Target, a bacterial DUF433 domain-containing protein: MENQLIVRDPEILSGIPIFKGTRVPVKNLVDYLEAGDSLEDFLDDFPTMQKEKVVKFLNLSIKYYLAHDYESAA

Starting nanobody, numbered sequentially along its chain: QVQLQESGGGLVQAGGSLRLSCAASGSFLAAYNMGWYRQAPGKEREQVAGIDYDGSTNYADSVKGRFTISRDNDTVYLQMNSLKPEDTAVYYCAAIPVFAKPTSSRALYWGQGTQVTVSS

Predicted complex (target, then binder):
């Protein structure tokens, strides 16, 4: 189980959530997508990001939401 | 989502001062370098001042020594002294992702703008 896809480092932007192994804020991914930019646009602007890591983050986030949404309704 | 709102514009005599404020809403700005831009009628928008996440500042040659950019967590300021008629423009606040590669340092968010008019 990969428990450290997202980390906080107090020396990087005062500890906001970033993707482990990079200095890229998780918030920037969200902001790009909300602005209508593609994943490709995001990756072009942040070349230290690996596409696989972003896809894994989205997949895990969606799986978590779906599991809690279905189960909490029961 | 970050929303930017400028304030502090208005009419001022040449030689006067104004202080612009740019309030952020909806999100923290720690992930962004901030800048002030202006656009005069018939001209292209230009950056007049920038402030990076670490507090480093930069200025256009036309405003050096007269304008000062500063920031706190959710607000960016532009102190404008010794104003000239050529400073007349709509001033925009902008947010640029901090660690994007240098060749793609584009603003992701823009404010609506505030008019500054300097009369002679």
């Amino acid at each position: 189980m990969e428990n450290q896809l997202i980390v906080r480092d107090p020396e990087i932007l005062s500890g906001i959530p970033i993707f482990k192994g990079t200095r890229v804020p998780v918030k920037n991914l969200v902001d790009y997508l909300e602005a209508g930019d593609s994943l490709e646009d995001f990756l072009d602007d942040f070349p230290t990001m690996q596409k696989e890591k972003v896809v894994k983050f989205l997949n895990l986030s969606i799986k978590y939401y779906l599991a809690h949404d279905y189960e909490s309704a029961a | 989502q970050v929303q930017l709102q400028e304030s502090g514009g208005g009419l001022v005599q040449a030689g006067g001062s104004l202080r612009l404020s740019c309030a952020a809403s909806g999100s923290f700005l720690a992930a962004y370098n901030m800048g002030w831009y202006r656009q005069a009628p018939g001209k292209e928008r230009e950056q007049v001042a920038g402030i990076d996440y670490d507090g480093s500042t930069n200025y256009a040659d036309s405003v050096k020594g007269r304008f000062t950019i500063s920031r706190d967590n959710d607000t960016v300021y532009l102190q404008m002294n010794s104003l000239k008629p050529e400073d007349t423009a709509v001033y925009y606040c902008a947010a640029i992702p901090v660690f994007a590669k240098p060749t793609s340092s584009r603003a992701l968010y823009w404010g609506q703008g505030t008019q500054v008019t300097v009369s002679s």

All structures and binding outcomes here are computed predictions, not measurements.

## Design 1: CDR3 charges

The starting nanobody, which has no reliable placement on the target, is the first template and receives Val98→Tyr + Ala100→Glu + Arg106→Tyr. The design ranks worse and is dropped. Its placement is also uncertain, so contacts cannot explain the result.

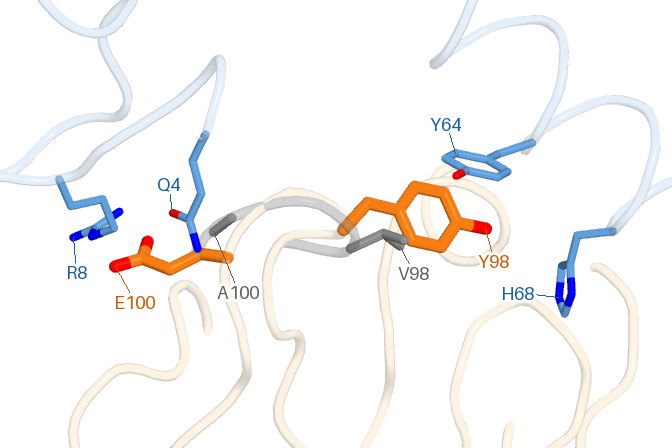
Ala100→Glu and Val98→Tyr (old side chains gray, new orange) near target Gln4, Arg8, Tyr64 and His68 (blue), with the old binder overlaid on the new pose. Dashes in these pictures mark polar contacts in a single prediction; the text follows the consensus of the predictions, so the two can differ.

## Design 2: Positions 53 and 100

Tyr53→Leu + Ala100→Tyr removes a ring from CDR2 and adds one to CDR3, at positions with no dependable contacts. The calculation disfavors the pair, and the template stays. Again there is no settled interface to interpret.

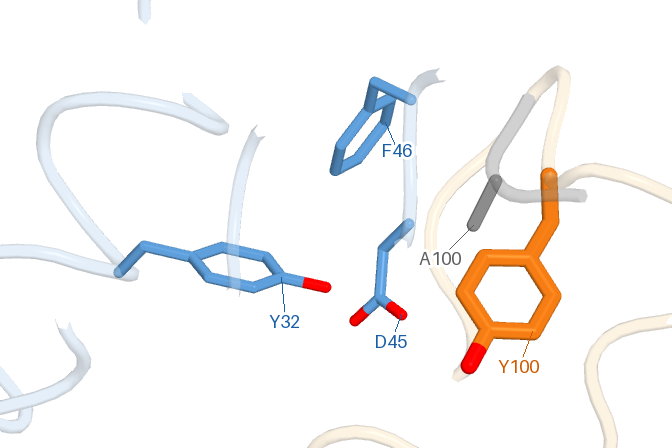
Ala100→Tyr with target Tyr32, Asp45 and Phe46.

## Design 3: Positions 28, 97 and 100

Phe28→Tyr + Pro97→Ala + Ala100→Val alters CDR1 and CDR3 of the still unplaced template. This design is predicted to bind more tightly and becomes the template.

An interface now emerges. Binder Tyr28 lies against target Ile16 and Lys27, Ala97 against target Phe46, and Val100 against target Asp45 and Phe46. Valine may give Phe46 more nonpolar cover, and removing proline may let the loop settle, but no mutation can be credited individually.

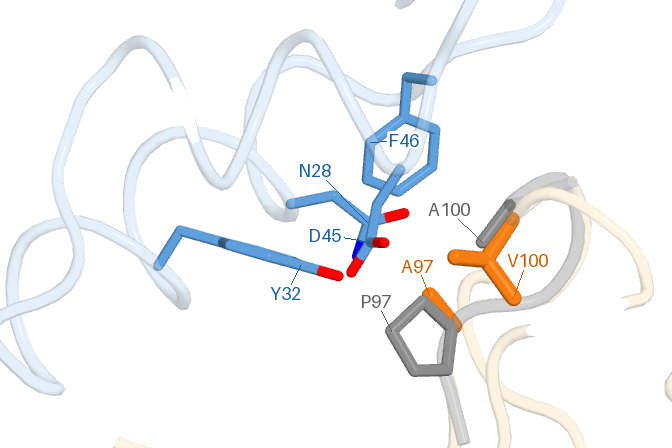
Ala100→Val and Pro97→Ala with target Asn28, Tyr32, Asp45 and Phe46.

## Design 4: Positions 34 and 56

Met34→Leu + Ser56→Arg replaces two residues with no consistent target contact. The pair is computed to be strongly favorable, and both mutations are carried forward.

Neither new side chain engages the target steadily, although binder Ala30 now meets target Leu13. Leucine might adjust the support beneath CDR1, or arginine might complement the target's net negative charge, but the contacts do not explain so large a gain.

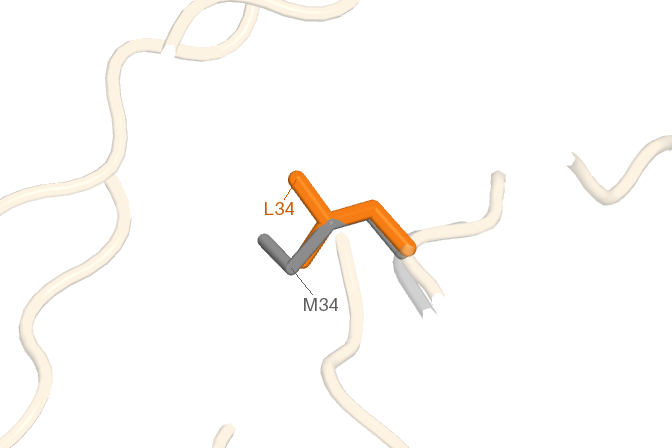
Met34→Leu, with no target residue near enough to draw.

## Design 5: Polar residues in CDR1 and CDR2

The mutations are Ala31→Glu + Tyr32→His + Tyr53→Arg. In the template, binder Ala31 touches target Pro25, binder Tyr32 hydrogen-bonds to target Lys27 and Asp31, and Tyr53 rests on target Leu13. The design ranks far worse and is discarded.

His32 and Arg53 make no lasting contact, and Glu31 moves to target Leu13. Binder Tyr28 also shifts there, leaving target Pro17 and Lys27. Lost hydrogen bonds and added charge around a nonpolar patch could both contribute.

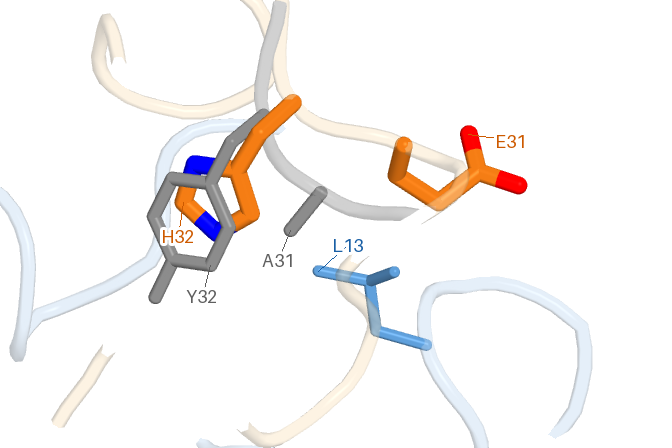
Ala31→Glu and Tyr32→His with target Leu13, the old binder overlaid on the new pose.

## Design 6: Three reversions

Tyr28→Phe + Leu34→Met + Val100→Ala restores three starting residues. Tyr28 covers target Ile16, Pro17 and Lys27, Val100 meets target Asp45 and Phe46, and Leu34 has no steady partner. The reversions are predicted to weaken binding greatly, so the template stands.

The nanobody loses its defined placement. The remaining mutations, Ala97 and Arg56, appear insufficient to hold it.

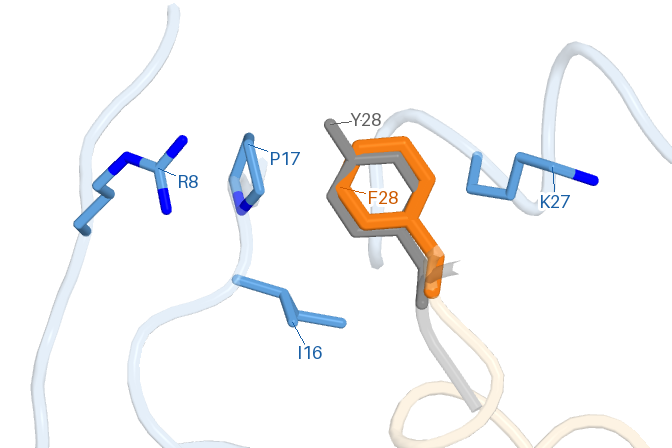
Tyr28→Phe with target Arg8, Ile16, Pro17 and Lys27.

## Design 7: Three aromatic positions

Tyr28→Leu + Tyr53→Phe + Phe99→His changes a ring in each CDR. Tyr28 touches target Ile16, Pro17 and Lys27, Tyr53 touches target Leu13, and Phe99 spans target Leu13 and Arg23. Strongly disfavored by the calculation, the set is dropped.

Phe53 keeps its contact, but Leu28 misses target Pro17. His99 hydrogen-bonds to target Arg23 while losing Leu13, and binder Ser104 loses its hydrogen bond to target Asp45. The new polar contact may be poor compensation for reduced nonpolar packing.

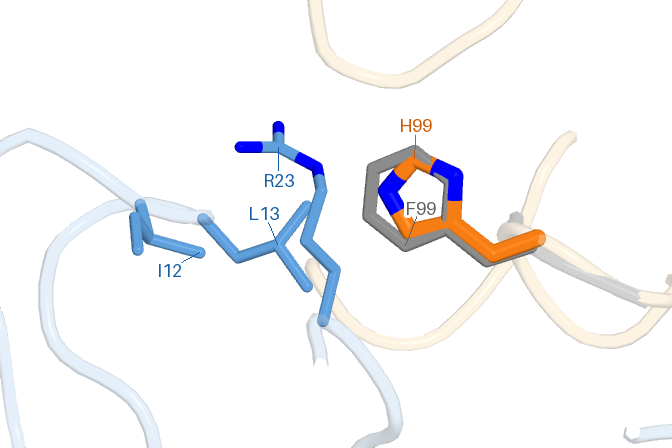
Phe99→His with target Ile12, Leu13 and Arg23.

## Design 8: Asparagine at 101

Lys101→Asn replaces a residue that lies against target Asp44, Asp45 and Pro47, hydrogen-bonds to the backbone of both aspartates, and forms a salt bridge with Asp44. The design ranks about the same, and the template keeps lysine.

Asn101 gives up the salt bridge but retains the hydrogen bonds and the packing against target Asp45 and Pro47. This suggests that the charge is dispensable here.

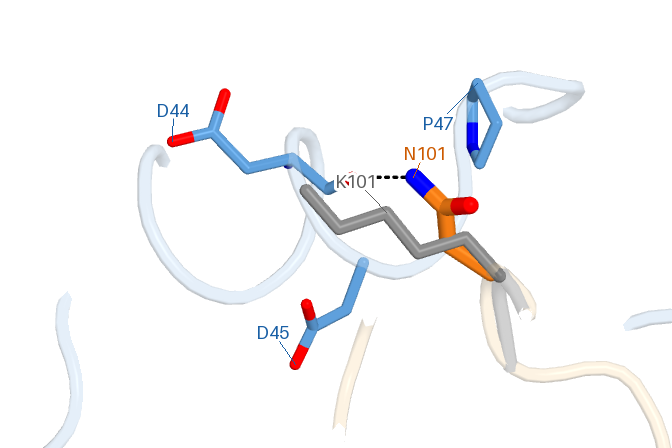
Lys101→Asn with target Asp44, Asp45 and Pro47.

## Design 9: Isoleucine at 99

Phe99→Ile puts a branched side chain in place of the ring on target Leu13 and Arg23. The variant is predicted to bind much more weakly and is not kept.

Ile99 contacts target Phe46 instead. Binder Val100 loses target Asp45 and Phe46, and Lys101 loses its hydrogen bond to the target Asp44 backbone. New polar contacts, including a salt bridge from binder Asp54 to target Arg23, do not compensate. The phenyl ring probably helps position the neighboring CDR3 residues.

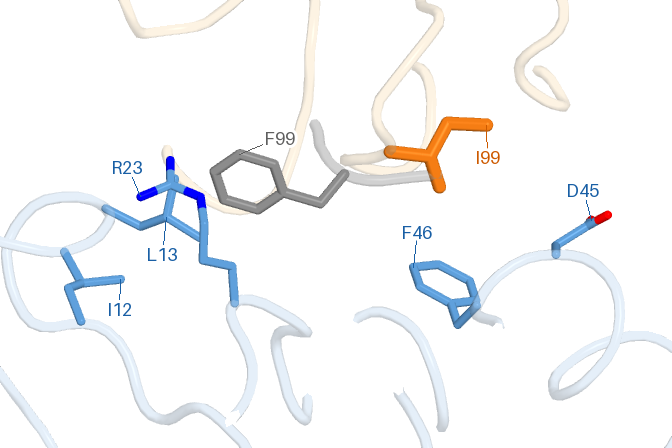
Phe99→Ile with target Ile12, Leu13, Arg23, Asp45 and Phe46.

## Design 10: Tryptophans and methionine

Tyr53→Trp + Val100→Trp + Arg106→Met alters the packing on target Leu13, the packing on target Asp45 and Phe46, and a salt bridge to target Asp37, respectively. The combination is computed to be highly unfavorable, leaving the template unchanged.

No reliable placement remains. Crowding by the larger rings or loss of the salt bridge could be responsible, but there are no contacts to decide between them.

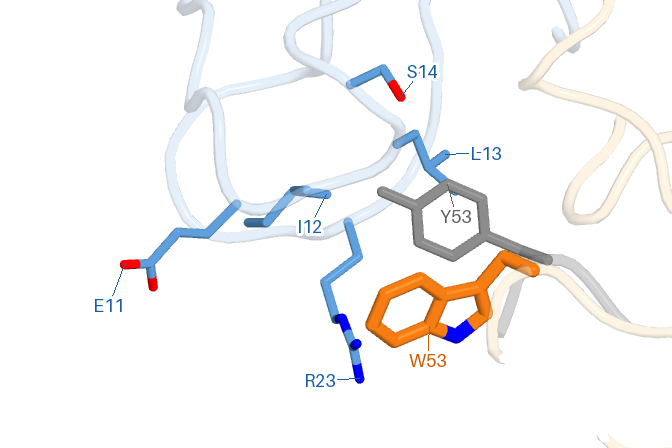
Tyr53→Trp, overlaid on the earlier design's pose, with target Glu11, Ile12, Leu13, Ser14 and Arg23.

## Design 11: Larger side chains

Tyr28→Trp + Ala31→Ile + Lys101→Arg enlarges three residues. The first touches target Ile16, Pro17 and Lys27, the second target Pro25, and the third target Asp44, Asp45 and Pro47. The result ranks far worse and is set aside.

Trp28 keeps the same partners, Ile31 adds target Leu13, Ile16 and Lys27, and Arg101 forms a salt bridge with target Asp45. However, binder Ala30 and Val98 both lose target Leu13. The added bulk may disturb the fit there, despite the new contacts.

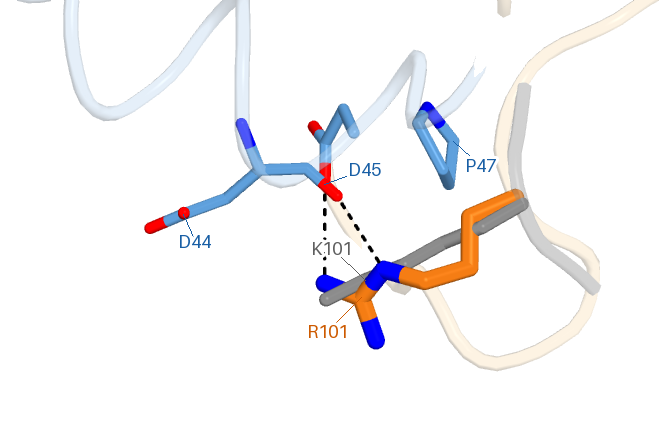
Lys101→Arg with target Asp44, Asp45 and Pro47.

## Design 12: Positions 97 and 99

In Ala97→Gly + Phe99→Ile, the outgoing alanine touches target Phe46 and the phenylalanine touches target Leu13 and Arg23. The calculation strongly disfavors the pair, and neither is retained.

Gly97 only grazes target Asn28 and Phe46. Ile99 takes up target Asp45 and Phe46, which binder Val100 loses. The resemblance to design 9 suggests a similar loop displacement, and glycine's own effect is unresolved.

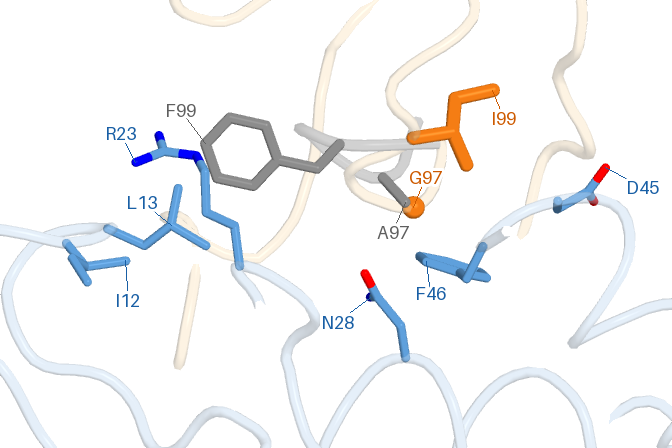
Phe99→Ile and Ala97→Gly with target Leu13, Arg23, Asn28, Asp45 and Phe46.

## Design 13: Tryptophan at 99

Phe99→Trp enlarges the ring that rests on target Leu13 and Arg23. It is predicted to weaken binding sharply, so phenylalanine stays.

Trp99 finds no stable contact. Binder Ala97 leaves target Phe46, and Lys101 loses its backbone hydrogen bond to target Asp45. Taken with isoleucine, this suggests that the site selects for size and shape, beyond hydrophobic or aromatic character.

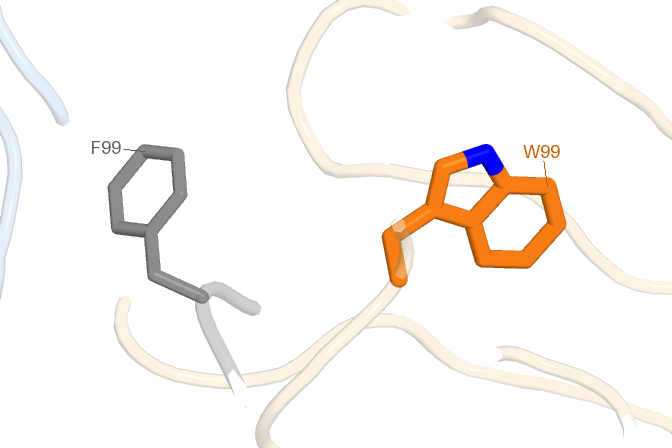
Phe99→Trp, with the old binder overlaid on the new pose and no target residue near enough to draw.

## Design 14: Arginine at 96

Ile96→Arg changes a CDR3 residue with no persistent target contact. The mutation is favored by the calculation and joins the template.

Arg96 has no steady partner either, so direct contacts do not explain the gain. Long-range attraction to the acidic target or an effect on loop shape is possible.

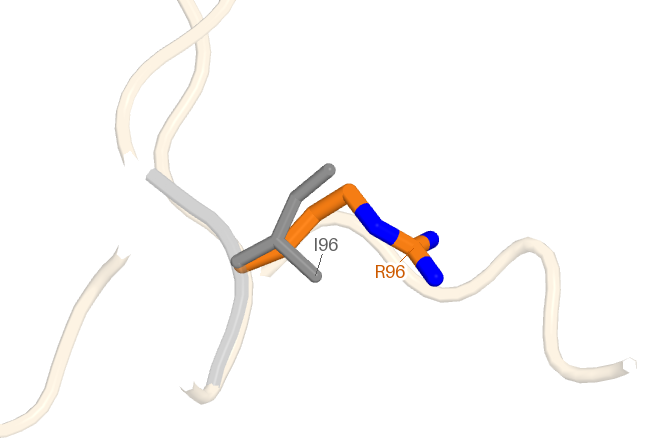
Ile96→Arg, with no target residue near enough to draw.

## Design 15: The CDR1 tyrosines

Tyr28→Phe + Tyr32→Arg changes the ring on target Ile16, Pro17 and Lys27 and the one that hydrogen-bonds to target Lys27 and Asp31. Predicted to bind far more weakly, the design is dropped.

Arg32 forms a salt bridge with target Asp31 but sits close to the positive Lys27. Phe28 disengages, binder Ala30 and Val98 lose target Leu13, and Ala97 loses target Phe46. Tyrosine may suit binder position 32 because its hydroxyl can both donate and accept hydrogen bonds, although neither mutation is tested alone.

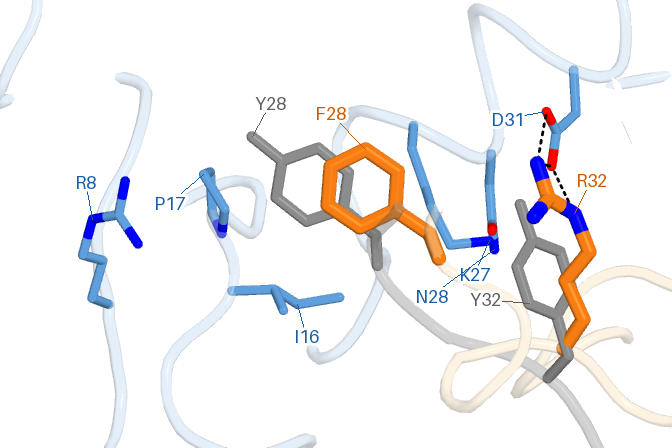
Tyr32→Arg and Tyr28→Phe with target Ile16, Pro17, Lys27, Asn28 and Asp31.

## Design 16: Positions 31 and 101

Ala31→His + Lys101→Asn replaces the methyl group on target Pro25 and the lysine along target Asp44, Asp45 and Pro47. The pair is computed to be unfavorable and is not adopted.

His31 only brushes target Leu13, Ile16 and Lys27, while binder Tyr28 loses target Ile16 and Pro17. Asn101 keeps target Asp45 and Pro47 but not Asp44. Since asparagine alone changes little on the earlier template, histidine disturbing CDR1 is the likelier cause.

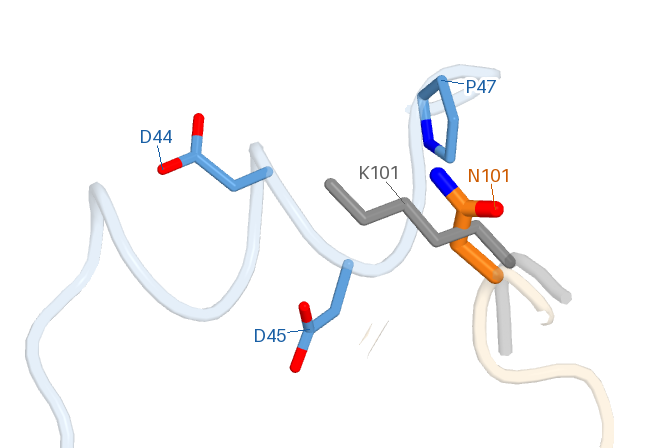
Lys101→Asn with target Asp44, Asp45 and Pro47.

## Design 17: Positions 96 and 100

Arg96→Trp + Val100→Ala replaces an arginine without steady contacts and the valine on target Asp45 and Phe46. The design ranks far worse, and the template is retained.

Trp96 has no regular partner, and Ala100 scarcely reaches target Tyr32 and Asp45. Binder Phe99 loses target Leu13, and Lys101 loses target Asp44. Alanine may be too small to seat CDR3, though the change at 96 could also contribute.

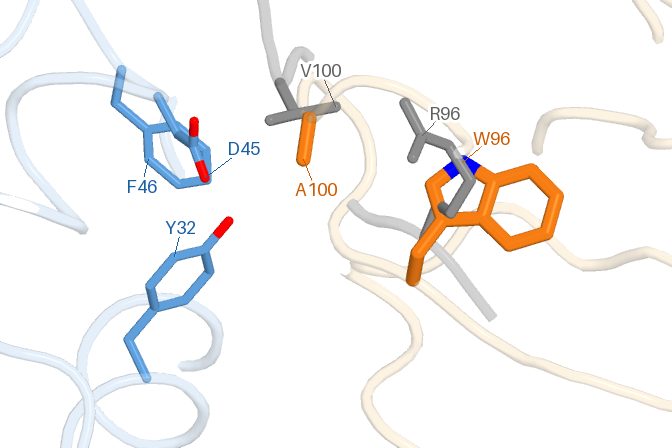
Val100→Ala and Arg96→Trp with target Tyr32, Asp45 and Phe46.

## What the predictions favor

Design 14 is the best overall, ranking far better than the start with a confidently predicted interface. It carries Phe28→Tyr + Met34→Leu + Ser56→Arg + Ile96→Arg + Pro97→Ala + Ala100→Val.

Final sequence: QVQLQESGGGLVQAGGSLRLSCAASGSYLAAYNLGWYRQAPGKEREQVAGIDYDGRTNYADSVKGRFTISRDNDTVYLQMNSLKPEDTAVYYCAARAVFVKPTSSRALYWGQGTQVTVSS

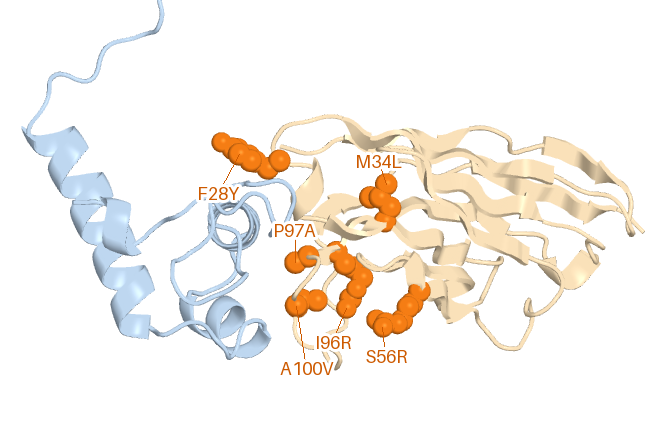
The final complex, with the target pale blue, the binder pale orange and side chains that differ from the start as orange spheres.

In CDR3, the predictions most clearly favor Phe99 against target Leu13 and Arg23. Compact, nonpolar Ala97 and Val100 cover target Phe46, while position 101 bonds to the target backbone and tolerates asparagine in place of lysine. Binder Ser104 and Arg106 pair with target Asp45 and Asp37, respectively. Binder Leu108 and Tyr109, never varied, flank target Asp31.

Elsewhere, the favored arrangement has Tyr28 over target Ile16, Pro17 and Lys27, a small residue at 31 against target Pro25, and binder Tyr32 bridging target Lys27 and Asp31. Binder Ala30, Tyr53 and Val98 surround target Leu13. Leu34, Arg56 and Arg96 belong to favored designs despite lacking steady contacts. Only positions 96, 99 and 101 are tested singly, so the other preferences are less certain.

The predictions disfavor isoleucine or tryptophan at 99, along with combinations that enlarge Ala31, replace the interface tyrosines, or exchange Val100 for alanine or tryptophan. They also argue against gaining a hydrogen bond or salt bridge at the expense of packing around target Leu13 and Phe46.